A phenylalanine sits on one of the beta strands of our target, its ring all hydrocarbon and unable to form a conventional hydrogen bond. It belongs to a MoaD/ThiS family protein from Burkholderia, possibly one domain of the full protein, and our binder is a nanobody.

Here is the target: MAHLFFAASIQRHIETPEREIDARSVGEAFDTVFGEHPRLRGYILDDQGALRKHLSVFIDGQPIRDRQHLSDELGDASRVYVVQALTGG

Here is the starting design: QVKLQESGGGLVQPGGSLRLSCASSVPLPSFQLLGWYRQAPGKQRELVAGIDDEGQTYYADSVKGRFTISRDDAKNTVFLQMNSLTTEDTAVYYCNAVDSSSDSSASYWGQGTQVTVSS

A model of the two together, with the target as the first chain:
């Protein structure tokens, strides 16, 4: 099962779980969490279902490749980290 | 140019301890996530421990209670204290840093340091 983590900076703004999730992709993992935490969807995804620009997602230290559809695959021991990007704009 | 350099690996007997260091060429607060991964021969690279920019720590279940990640921002160094080592901990250990403070995310890796636990 994959494990989903949210950085502390995100947890301060909205309730997030830390949990093991049976999912084959980043998008499936997020859908599971959004079912439990409906308000989290709008914080994480835009209206098109893409990852919001202020966020980054990493799988085992590697940035995801597909921010639009979140199709990156997860393995049985994958660790997915959601972090807040800081842009100097 | 971001550079990460691990040190502190070596040969140790079961039950022993080692402390790994990862020196960064840039200040650690530049990174949103720092971590240690390991890869044993014939296995996939796996997370060992992580620490975020607010000090929240994460550990693989196999190392909880035995390993401690820490950071020293004044020295630009991340540490992994490894206690109660077993032969299952034998691997190359890699430092990783995640920078998402720019317009694009970046991930940096060190060259790795060998840890061998053998009687």
């Amino acid at each position: 099962m994959a494990h989903l983590f949210f950085a502390a900076s995100i947890q301060r703004h909205i309730e997030t779980p830390e949990r093991e999730i049976d999912a084959r992709s980043v998008g499936e993992a997020f859908d599971t969490v959004f079912g439990e935490h409906p308000r989290l969807r709008g914080y994480i995804l835009d209206d098109q279902g893409a990852l919001r620009k202020h966020l980054s997602v990493f799988i085992d230290g590697q940035p995801i490749r597909d921010r639009q559809h979140l199709s990156d695959e997860l393995g049985d021991a994958s660790r997915v980290y959601v972090v807040q990007a800081l842009t100097g704009g | 140019q971001v550079k990460l350099q691990e040190s502190g690996g070596g040969l140790v007997q079961p039950g022993g301890s080692l402390r790994l260091s990862c020196a960064s060429s840039v200040p650690l607060p530049s990174f949103q996530l720092l971590g240690w991964y390991r890869q044993a021969p014939g296995k996939q690279r796996e997370l060992v421990a992580g620490i975020d920019d607010e000090g929240q720590t994460y550990y693989a279940d196999s190392v909880k209670g035995r390993f401690t990640i820490s950071r020293d921002d004044a020295k630009n160094t991340v540490f992994l204290q490894m206690n109660s080592l077993t032969t299952e901990d034998t691997a190359v250990y890699y430092c990783n840093a995640v920078d998402s403070s720019s317009d694009s995310s970046a991930s940096y890796w060190g060259q790795g340091t060998q840890v061998t636990v053998s009687s």

Numbering runs sequentially along each chain, without any antibody convention, which makes that phenylalanine the target's Phe58. Every structure and change in binding you will meet is a computational prediction, and none is an experimental observation. Each variant is built on the best design so far and compared with it.

## Variant 1: two serines in CDR3

We begin with S100R and S102F. The starting design has no reliable placement on the target, so neither serine has known partners. Predicted binding is weaker. The variant cannot be placed reliably either, leaving no contacts to explain why, and we keep the starting design.

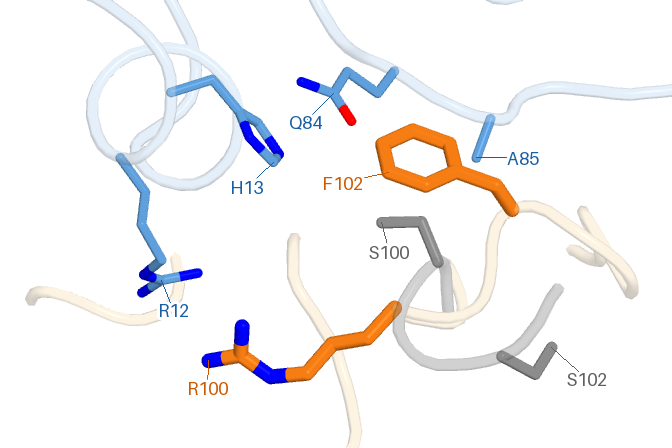
S100R and S102F near target Arg12, His13, Gln84 and Ala85, with the old binder laid onto the new pose, old side chains gray, new ones orange and target residues blue. Only one of the repeated predictions is pictured each time, with dashes for its possible hydrogen bonds; the text goes by what most predictions agree on, which may be fewer bonds.

## Variant 2: all three loops

Next come Q32E in CDR1, Q56N in CDR2 and S105A in CDR3, again with no known contacts beforehand. The combination is predicted to impair binding. The pose stays uncertain and offers no explanation, so the starting design remains.

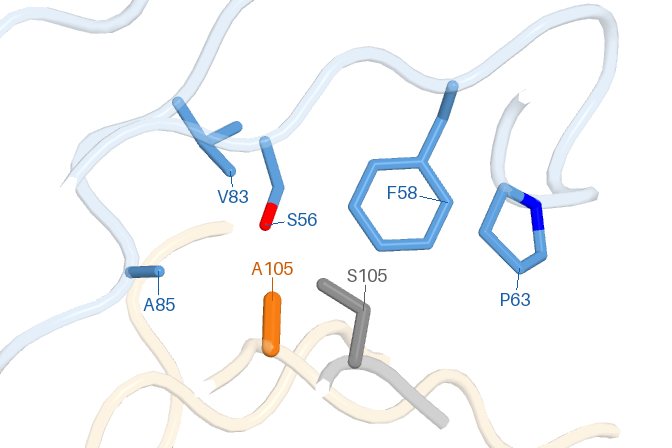
S105A beside target Ser56, Phe58, Pro63, Val83 and Ala85.

## Variant 3: aspartate to glutamine

D99Q replaces an acidic CDR3 residue whose partners are unknown. Predicted affinity is higher, and this becomes the best design so far. We now have a credible pose, although Gln99 only grazes the target's Phe58. Losing the charge may help the loop settle near a greasy surface, but so faint a contact explains little.

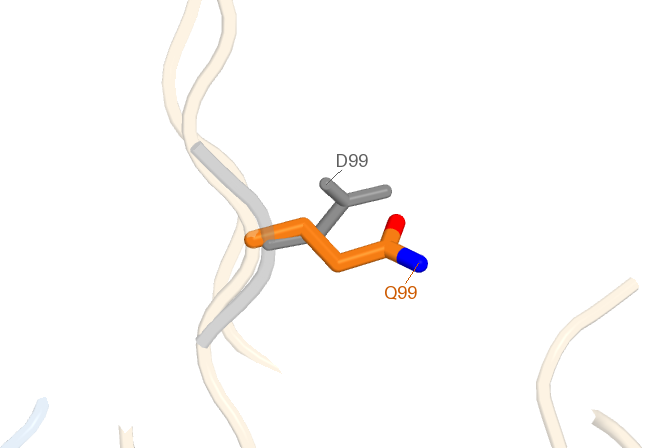
D99Q, with no target residue close enough to be drawn.

## Variant 4: leucine and lysine

Now take Y58L in CDR2 with S107K in CDR3. The binder's Tyr58 rests against target Phe5 and Tyr81, while its Ser107 hydrogen bonds to the backbone of target Gly61. Predicted binding is much weaker, and the pose becomes unreliable. Lysine may be too long for a spot so near the target's backbone, though leucine could share the blame. We keep neither.

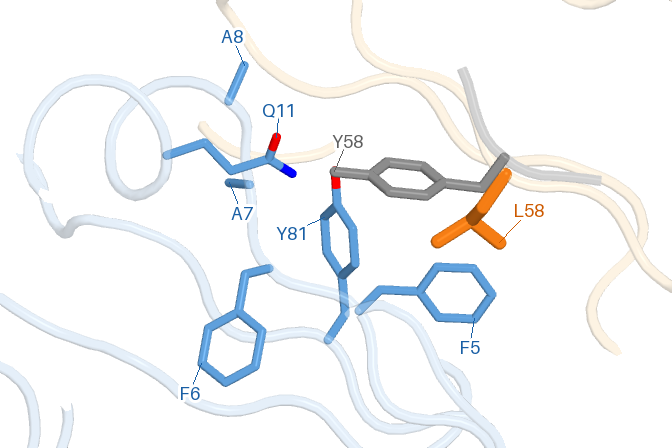
Y58L among target Phe5, Phe6, Ala7, Ala8, Gln11 and Tyr81.

## Variant 5: methionine in CDR2

Y58M changes that same tyrosine alone, where it meets target Phe5 and Tyr81. Predicted affinity is essentially unchanged. Methionine reaches both rings, suggesting that a flexible nonpolar chain can stand in for an aromatic one here. Tyrosine stays.

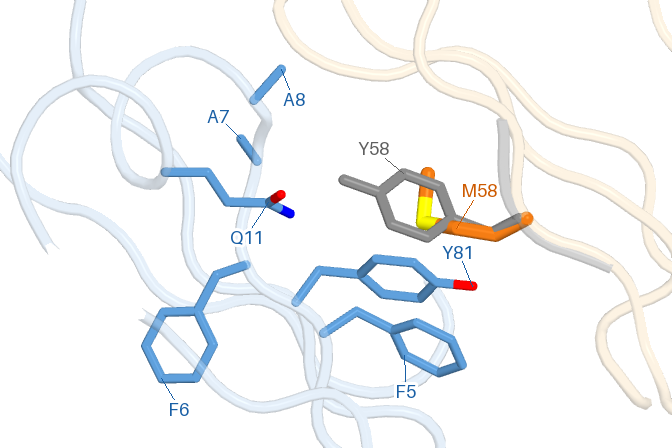
Y58M with target Phe5, Phe6, Ala7, Ala8, Gln11 and Tyr81.

## Variant 6: tryptophan, aspartate and glycine

Here Y58W joins S100D and S101G. Besides the tyrosine's ring contacts, this involves the binder's Ser100, which hydrogen bonds to target Ser56, lies against Ala85 and makes a main-chain hydrogen bond with Leu86. Its neighbor Ser101 just brushes Ala85 and Leu86.

The predicted effect is negative, and no dependable pose survives. Burying an aspartate could be costly, but so could a larger ring or a floppier loop. All three are dropped.

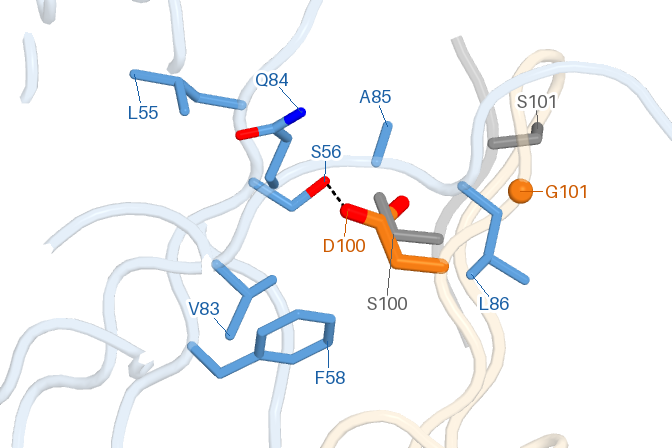
S100D and S101G near target Leu55, Ser56, Phe58, Val83, Gln84, Ala85 and Leu86.

## Variant 7: around the target's phenylalanine

Y58W appears again, over target Phe5 and Tyr81, now with V98Y and S105V. The binder's Val98 touches target Phe58 and Gly61; its Ser105 touches Phe58 and Pro63 and hydrogen bonds to Ser56. Predicted affinity is lower, and the placement is uncertain. Valine cannot supply the serine's side-chain hydrogen bond, and either new ring might crowd the interface. We carry none forward.

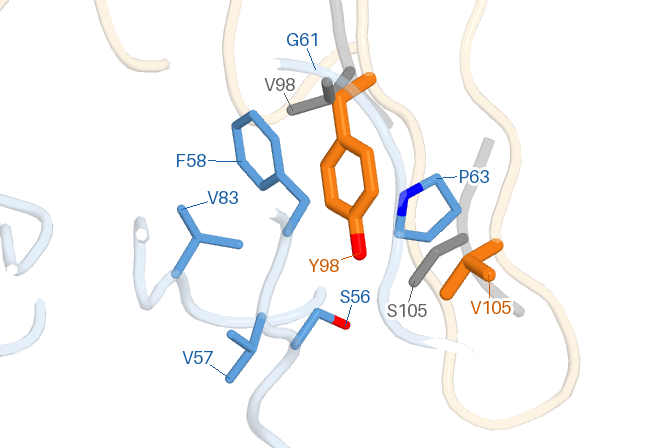
V98Y and S105V beside target Ser56, Val57, Phe58, Gly61, Pro63 and Val83.

## Variant 8: one carbon more, one oxygen less

Consider D52E with S100A. In CDR2, Asp52 hydrogen bonds to the backbone of target Ala8, and in CDR3, Ser100 engages target Ser56, Ala85 and Leu86. The pair is predicted to improve binding, and both are kept.

Glu52 retains the Ala8 bond, touches Ala7 and gains a hydrogen bond to Tyr81. Ala100 gives up the Ser56 bond but meets Phe58, still holding Ala85 and the Leu86 backbone. Elsewhere, the binder's Glu54 loses contact with target Ala8 and Ser9, and its Gln56 loses a hydrogen bond to Gln11. Longer reach and a better nonpolar fit plausibly outweigh those losses, though we cannot divide the credit.

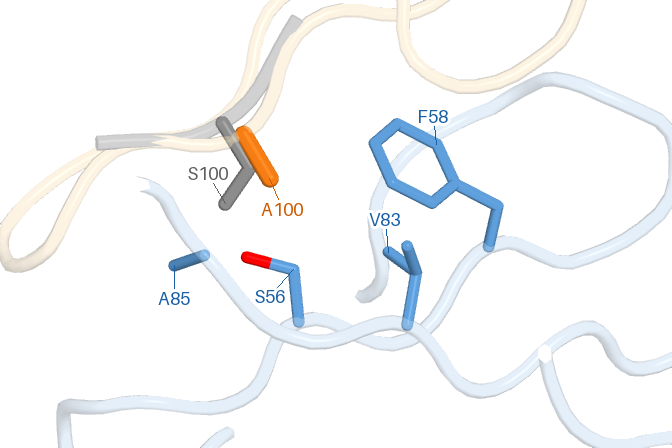
S100A with target Ser56, Phe58, Val83 and Ala85.

## Variant 9: two glutamines

Q32W and Q99F put rings in place of Gln32, which leans on target Val83, and Gln99, which skims target Phe58. Predicted affinity is far lower, with no trustworthy pose. One or both rings may simply not fit, and the glutamines stay.

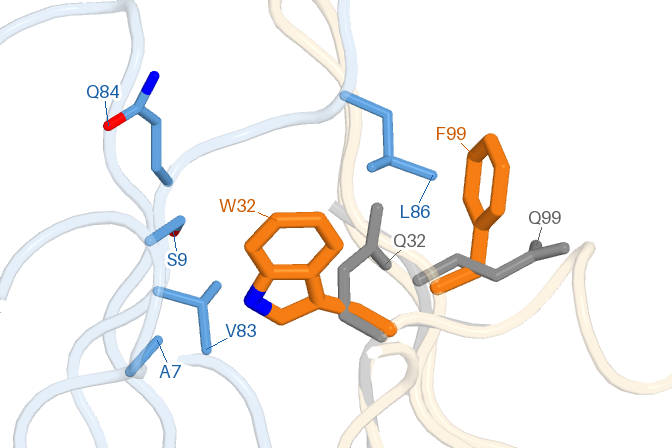
Q32W and Q99F near target Ala7, Ser9, Val83, Gln84 and Leu86.

## Variant 10: shorter side chains

L33V shortens a CDR1 residue lying against target Tyr81, and Y58A trims the tyrosine, which in this design touches Phe5. Predicted binding is weaker, so we keep neither.

Both smaller residues still reach those partners. The binder's Glu54 regains target Ala8 and its Gln56 regains the Gln11 bond, but Glu52 loses its bond to Tyr81. That loss, together with thinner cover over the target's rings, is a likely explanation.

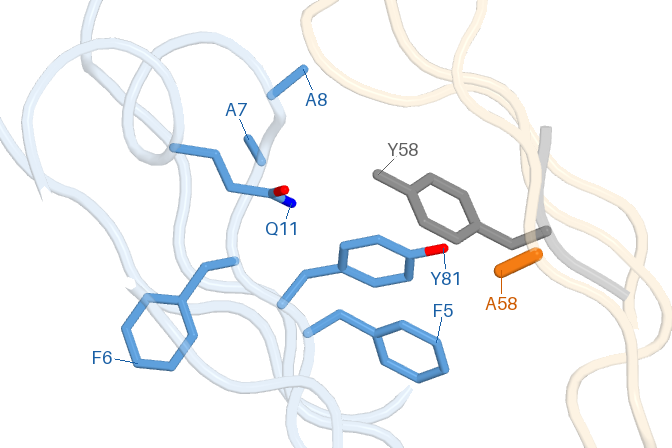
Y58A facing target Phe5, Phe6, Ala7, Ala8, Gln11 and Tyr81.

## Variant 11: tyrosine in CDR3

A100Y stands alone. The alanine nestles against target Phe58 and Ala85, its backbone bonded to that of Leu86. The predicted effect is strongly negative, and the binder can no longer be placed with confidence. Serine and alanine both fit here, so the space is probably too tight for a ring. Alanine stays.

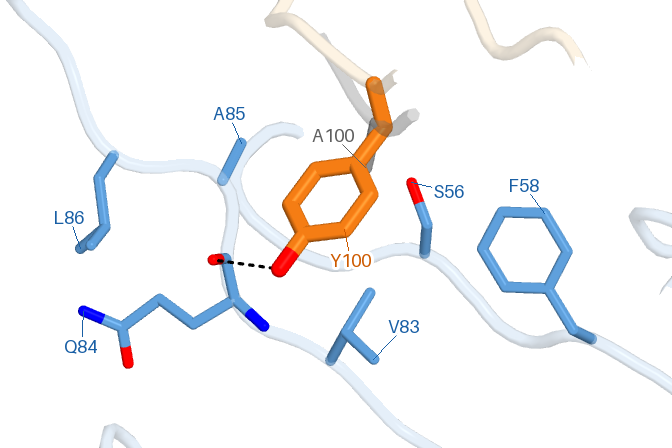
A100Y amid target Ser56, Phe58, Val83, Gln84, Ala85 and Leu86.

## Variant 12: along CDR3

Now we combine V98L, S101T and S102L. Val98 contacts target Phe58 and Gly61, Ser101 lightly meets Ala85 and Leu86, and Ser102 shares a backbone hydrogen bond with Leu86. Predicted binding is stronger, and all three go forward.

Leu98 keeps its partners and extends to target Tyr81. Thr101 remains peripheral, while Leu102 lies against target His54 and no longer makes the Leu86 bond. Extra nonpolar contact from the leucines seems the likeliest reason, although neither is tested alone.

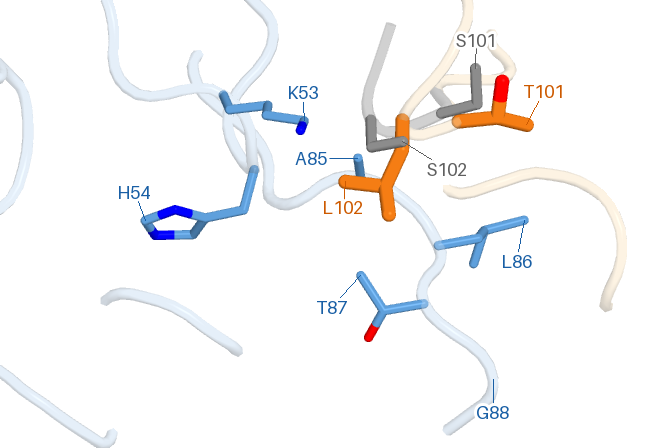
S101T and S102L near target Lys53, His54, Ala85, Leu86, Thr87 and Gly88.

## Variant 13: two polar contacts

E54N alters the CDR2 glutamate that forms a salt bridge with target Arg12, and S107Y alters the serine bonded to the backbone of target Gly61. Together they are predicted to impair binding severely, leaving the pose in doubt. Asparagine has no charge to offer arginine, and tyrosine, like lysine earlier, may be too large at 107. Either could be responsible, and both are discarded.

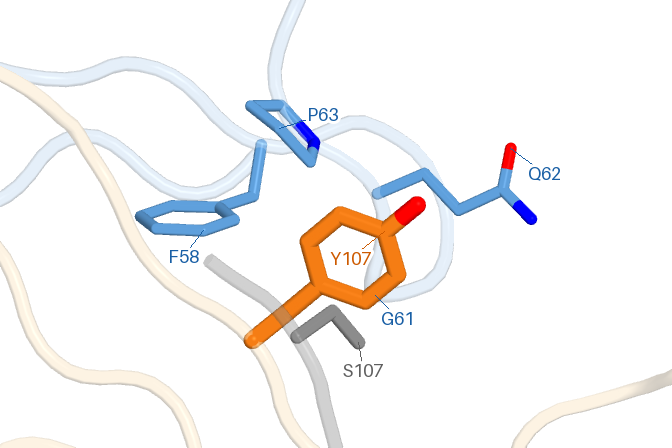
S107Y beside target Phe58, Gly61, Gln62 and Pro63.

## Variant 14: valine in CDR1

Q32V replaces a glutamine that by now touches target Val83 and Leu86 and hydrogen bonds to the backbone of Gln84. Predicted affinity is higher, and we keep the valine. It holds both nonpolar contacts while giving up the hydrogen bond. A compact hydrocarbon apparently suits this patch, consistent with the poorer showing of the variants carrying glutamate or tryptophan here.

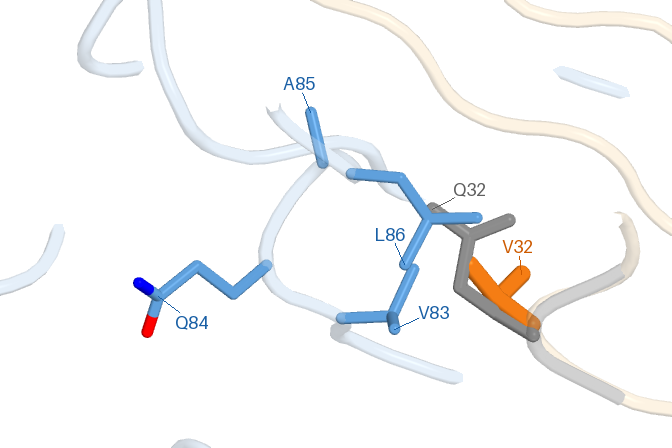
Q32V with target Val83, Gln84, Ala85 and Leu86.

## Variant 15: arginine and glycine

S30R changes a CDR1 serine that scarcely reaches target Leu86, and S107G removes the side chain bonded to the Gly61 backbone. The predicted effect is positive, so both are adopted.

Arg30 is just as marginal, and Gly107 only brushes target Gly61, Gln62 and Pro63. These contacts do not explain the gain. Glycine might ease the approach to that target loop, but arginine may contribute too.

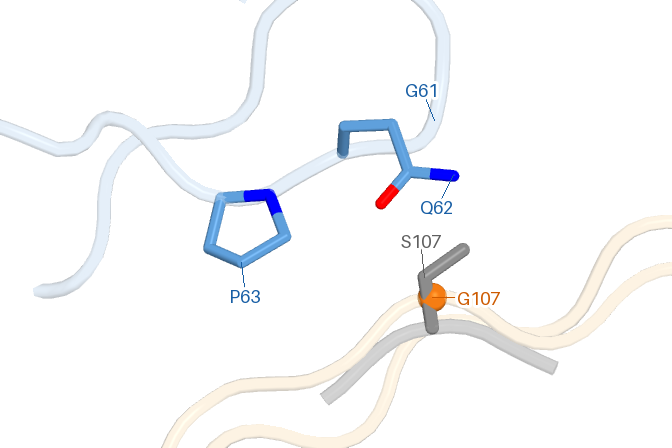
S107G alongside target Gly61, Gln62 and Pro63.

## Variant 16: methionine in a new setting

We return to Y58M. The tyrosine now touches target Phe5 and Tyr81 and also hydrogen bonds to the backbone of Phe6. Predicted binding is about the same. Methionine retains only the Phe5 contact, which suggests that the tyrosine's other interactions add little on balance. We stay with tyrosine.

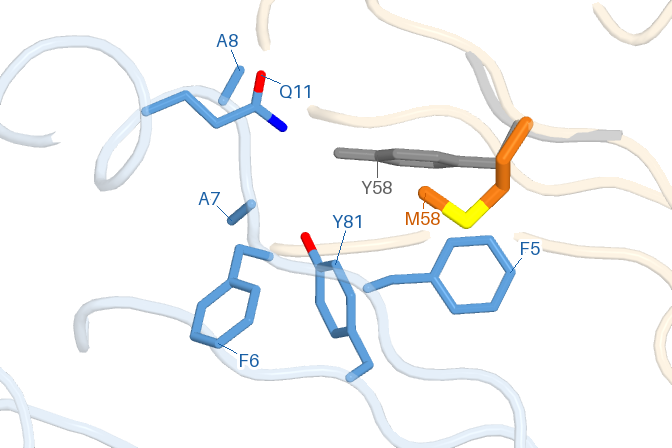
Y58M near target Phe5, Phe6, Ala7, Ala8, Gln11 and Tyr81.

## Variant 17: proline in CDR2

Q56P replaces the binder's glutamine resting against target Ala8. The predicted effect is neutral. Proline makes the same contact, so the amide seems dispensable in this design, but the substitution is not adopted.

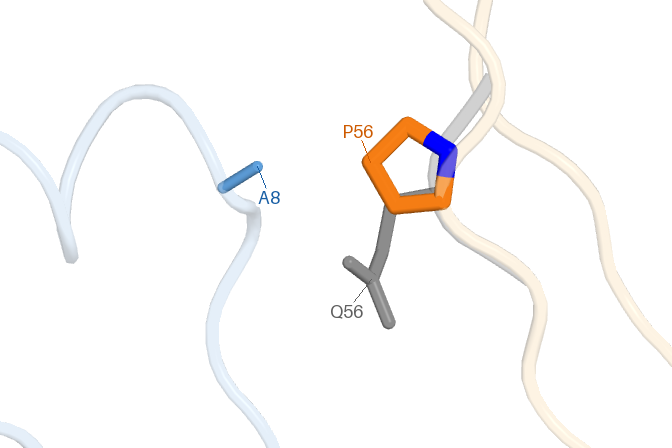
Q56P next to target Ala8.

## Variant 18: phenylalanine in CDR3

A100F revisits the alanine that meets target Phe58, Ala85 and the Leu86 backbone. Predicted binding is far weaker, and alanine stays.

The new ring keeps those interactions and also touches target His54, Leu55, Ser56, Val83 and Gln84, while the binder's Ser105 loses contact with Phe58. Notice that touching more residues need not mean fitting better. As with tyrosine, crowding is the probable cause.

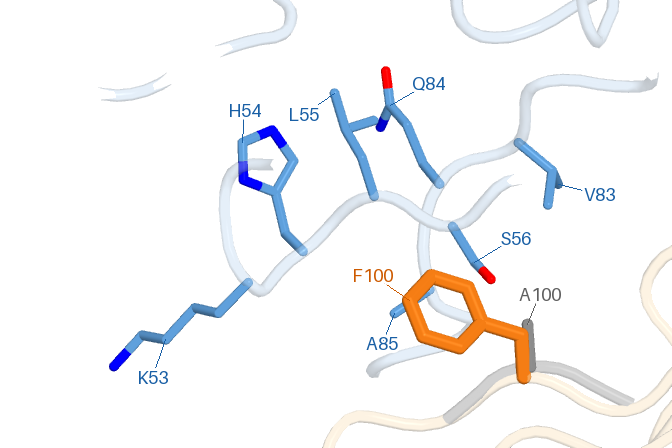
A100F among target Lys53, His54, Leu55, Ser56, Val83, Gln84 and Ala85.

## Variant 19: alanine to tyrosine

A106Y enlarges a CDR3 residue in glancing contact with target Phe58 and Pro63. Predicted affinity hardly moves. Tyrosine touches them just as lightly, perhaps because it points mostly toward solvent, and alanine is retained.

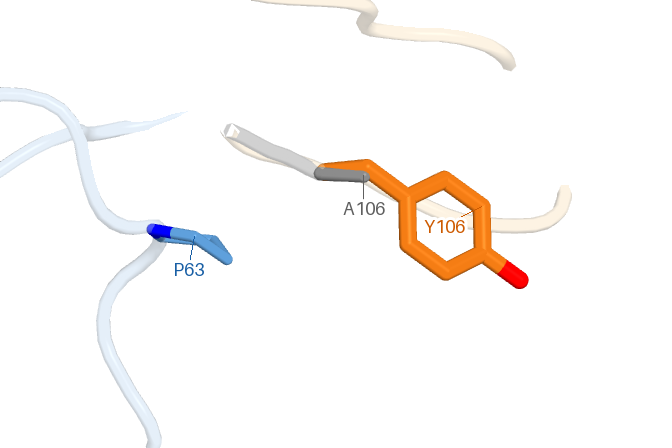
A106Y near target Pro63.

## The resulting design

The overall best is variant 15, carrying S30R, Q32V, D52E, V98L, D99Q, S100A, S101T, S102L and S107G. Its predicted binding is far stronger than that of the starting design, and its interface is modelled with confidence.

Here is its sequence: QVKLQESGGGLVQPGGSLRLSCASSVPLPRFVLLGWYRQAPGKQRELVAGIEDEGQTYYADSVKGRFTISRDDAKNTVFLQMNSLTTEDTAVYYCNALQATLDSSAGYWGQGTQVTVSS

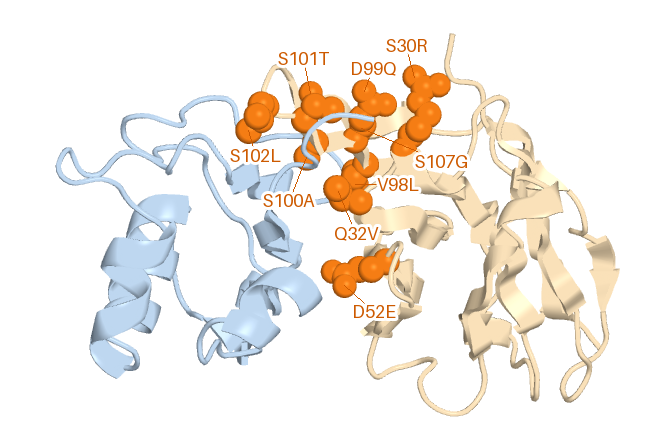
The whole final complex, with the target pale blue, the binder pale orange and side chains that differ from the start as orange spheres.

So what does this target want? The predictions favor closely fitted nonpolar side chains over its strands. The binder's Leu98 spans target Phe58, Gly61 and Tyr81, Leu33 adds cover on Tyr81, and Val32 meets Val83 and Leu86. Binder position 100 should be small, with alanine against Phe58 and Ala85 and its backbone bonded to Leu86. At binder position 58, tyrosine or methionine serves over Phe5.

Around that core, the favored design has Glu52 hydrogen bonding to target Tyr81 and the Ala8 backbone, Glu54 pairing with Arg12, and Ser105 bonding to Ser56. Leu102 covers target His54 and Gln56 touches Ala8. The framework contributes as well, with Tyr37 at target Asp60 and Gly61, Trp109 at Gly61 and Leu47 at Arg79, though none of these is varied.

The predictions also favor glutamine over aspartate at binder position 99, and argue most clearly against aromatic rings at 100. More tentatively, because these changes come only in combinations, they favor keeping 107 tiny, preserving the charge at 54, and avoiding large rings at 32, 98 and 99.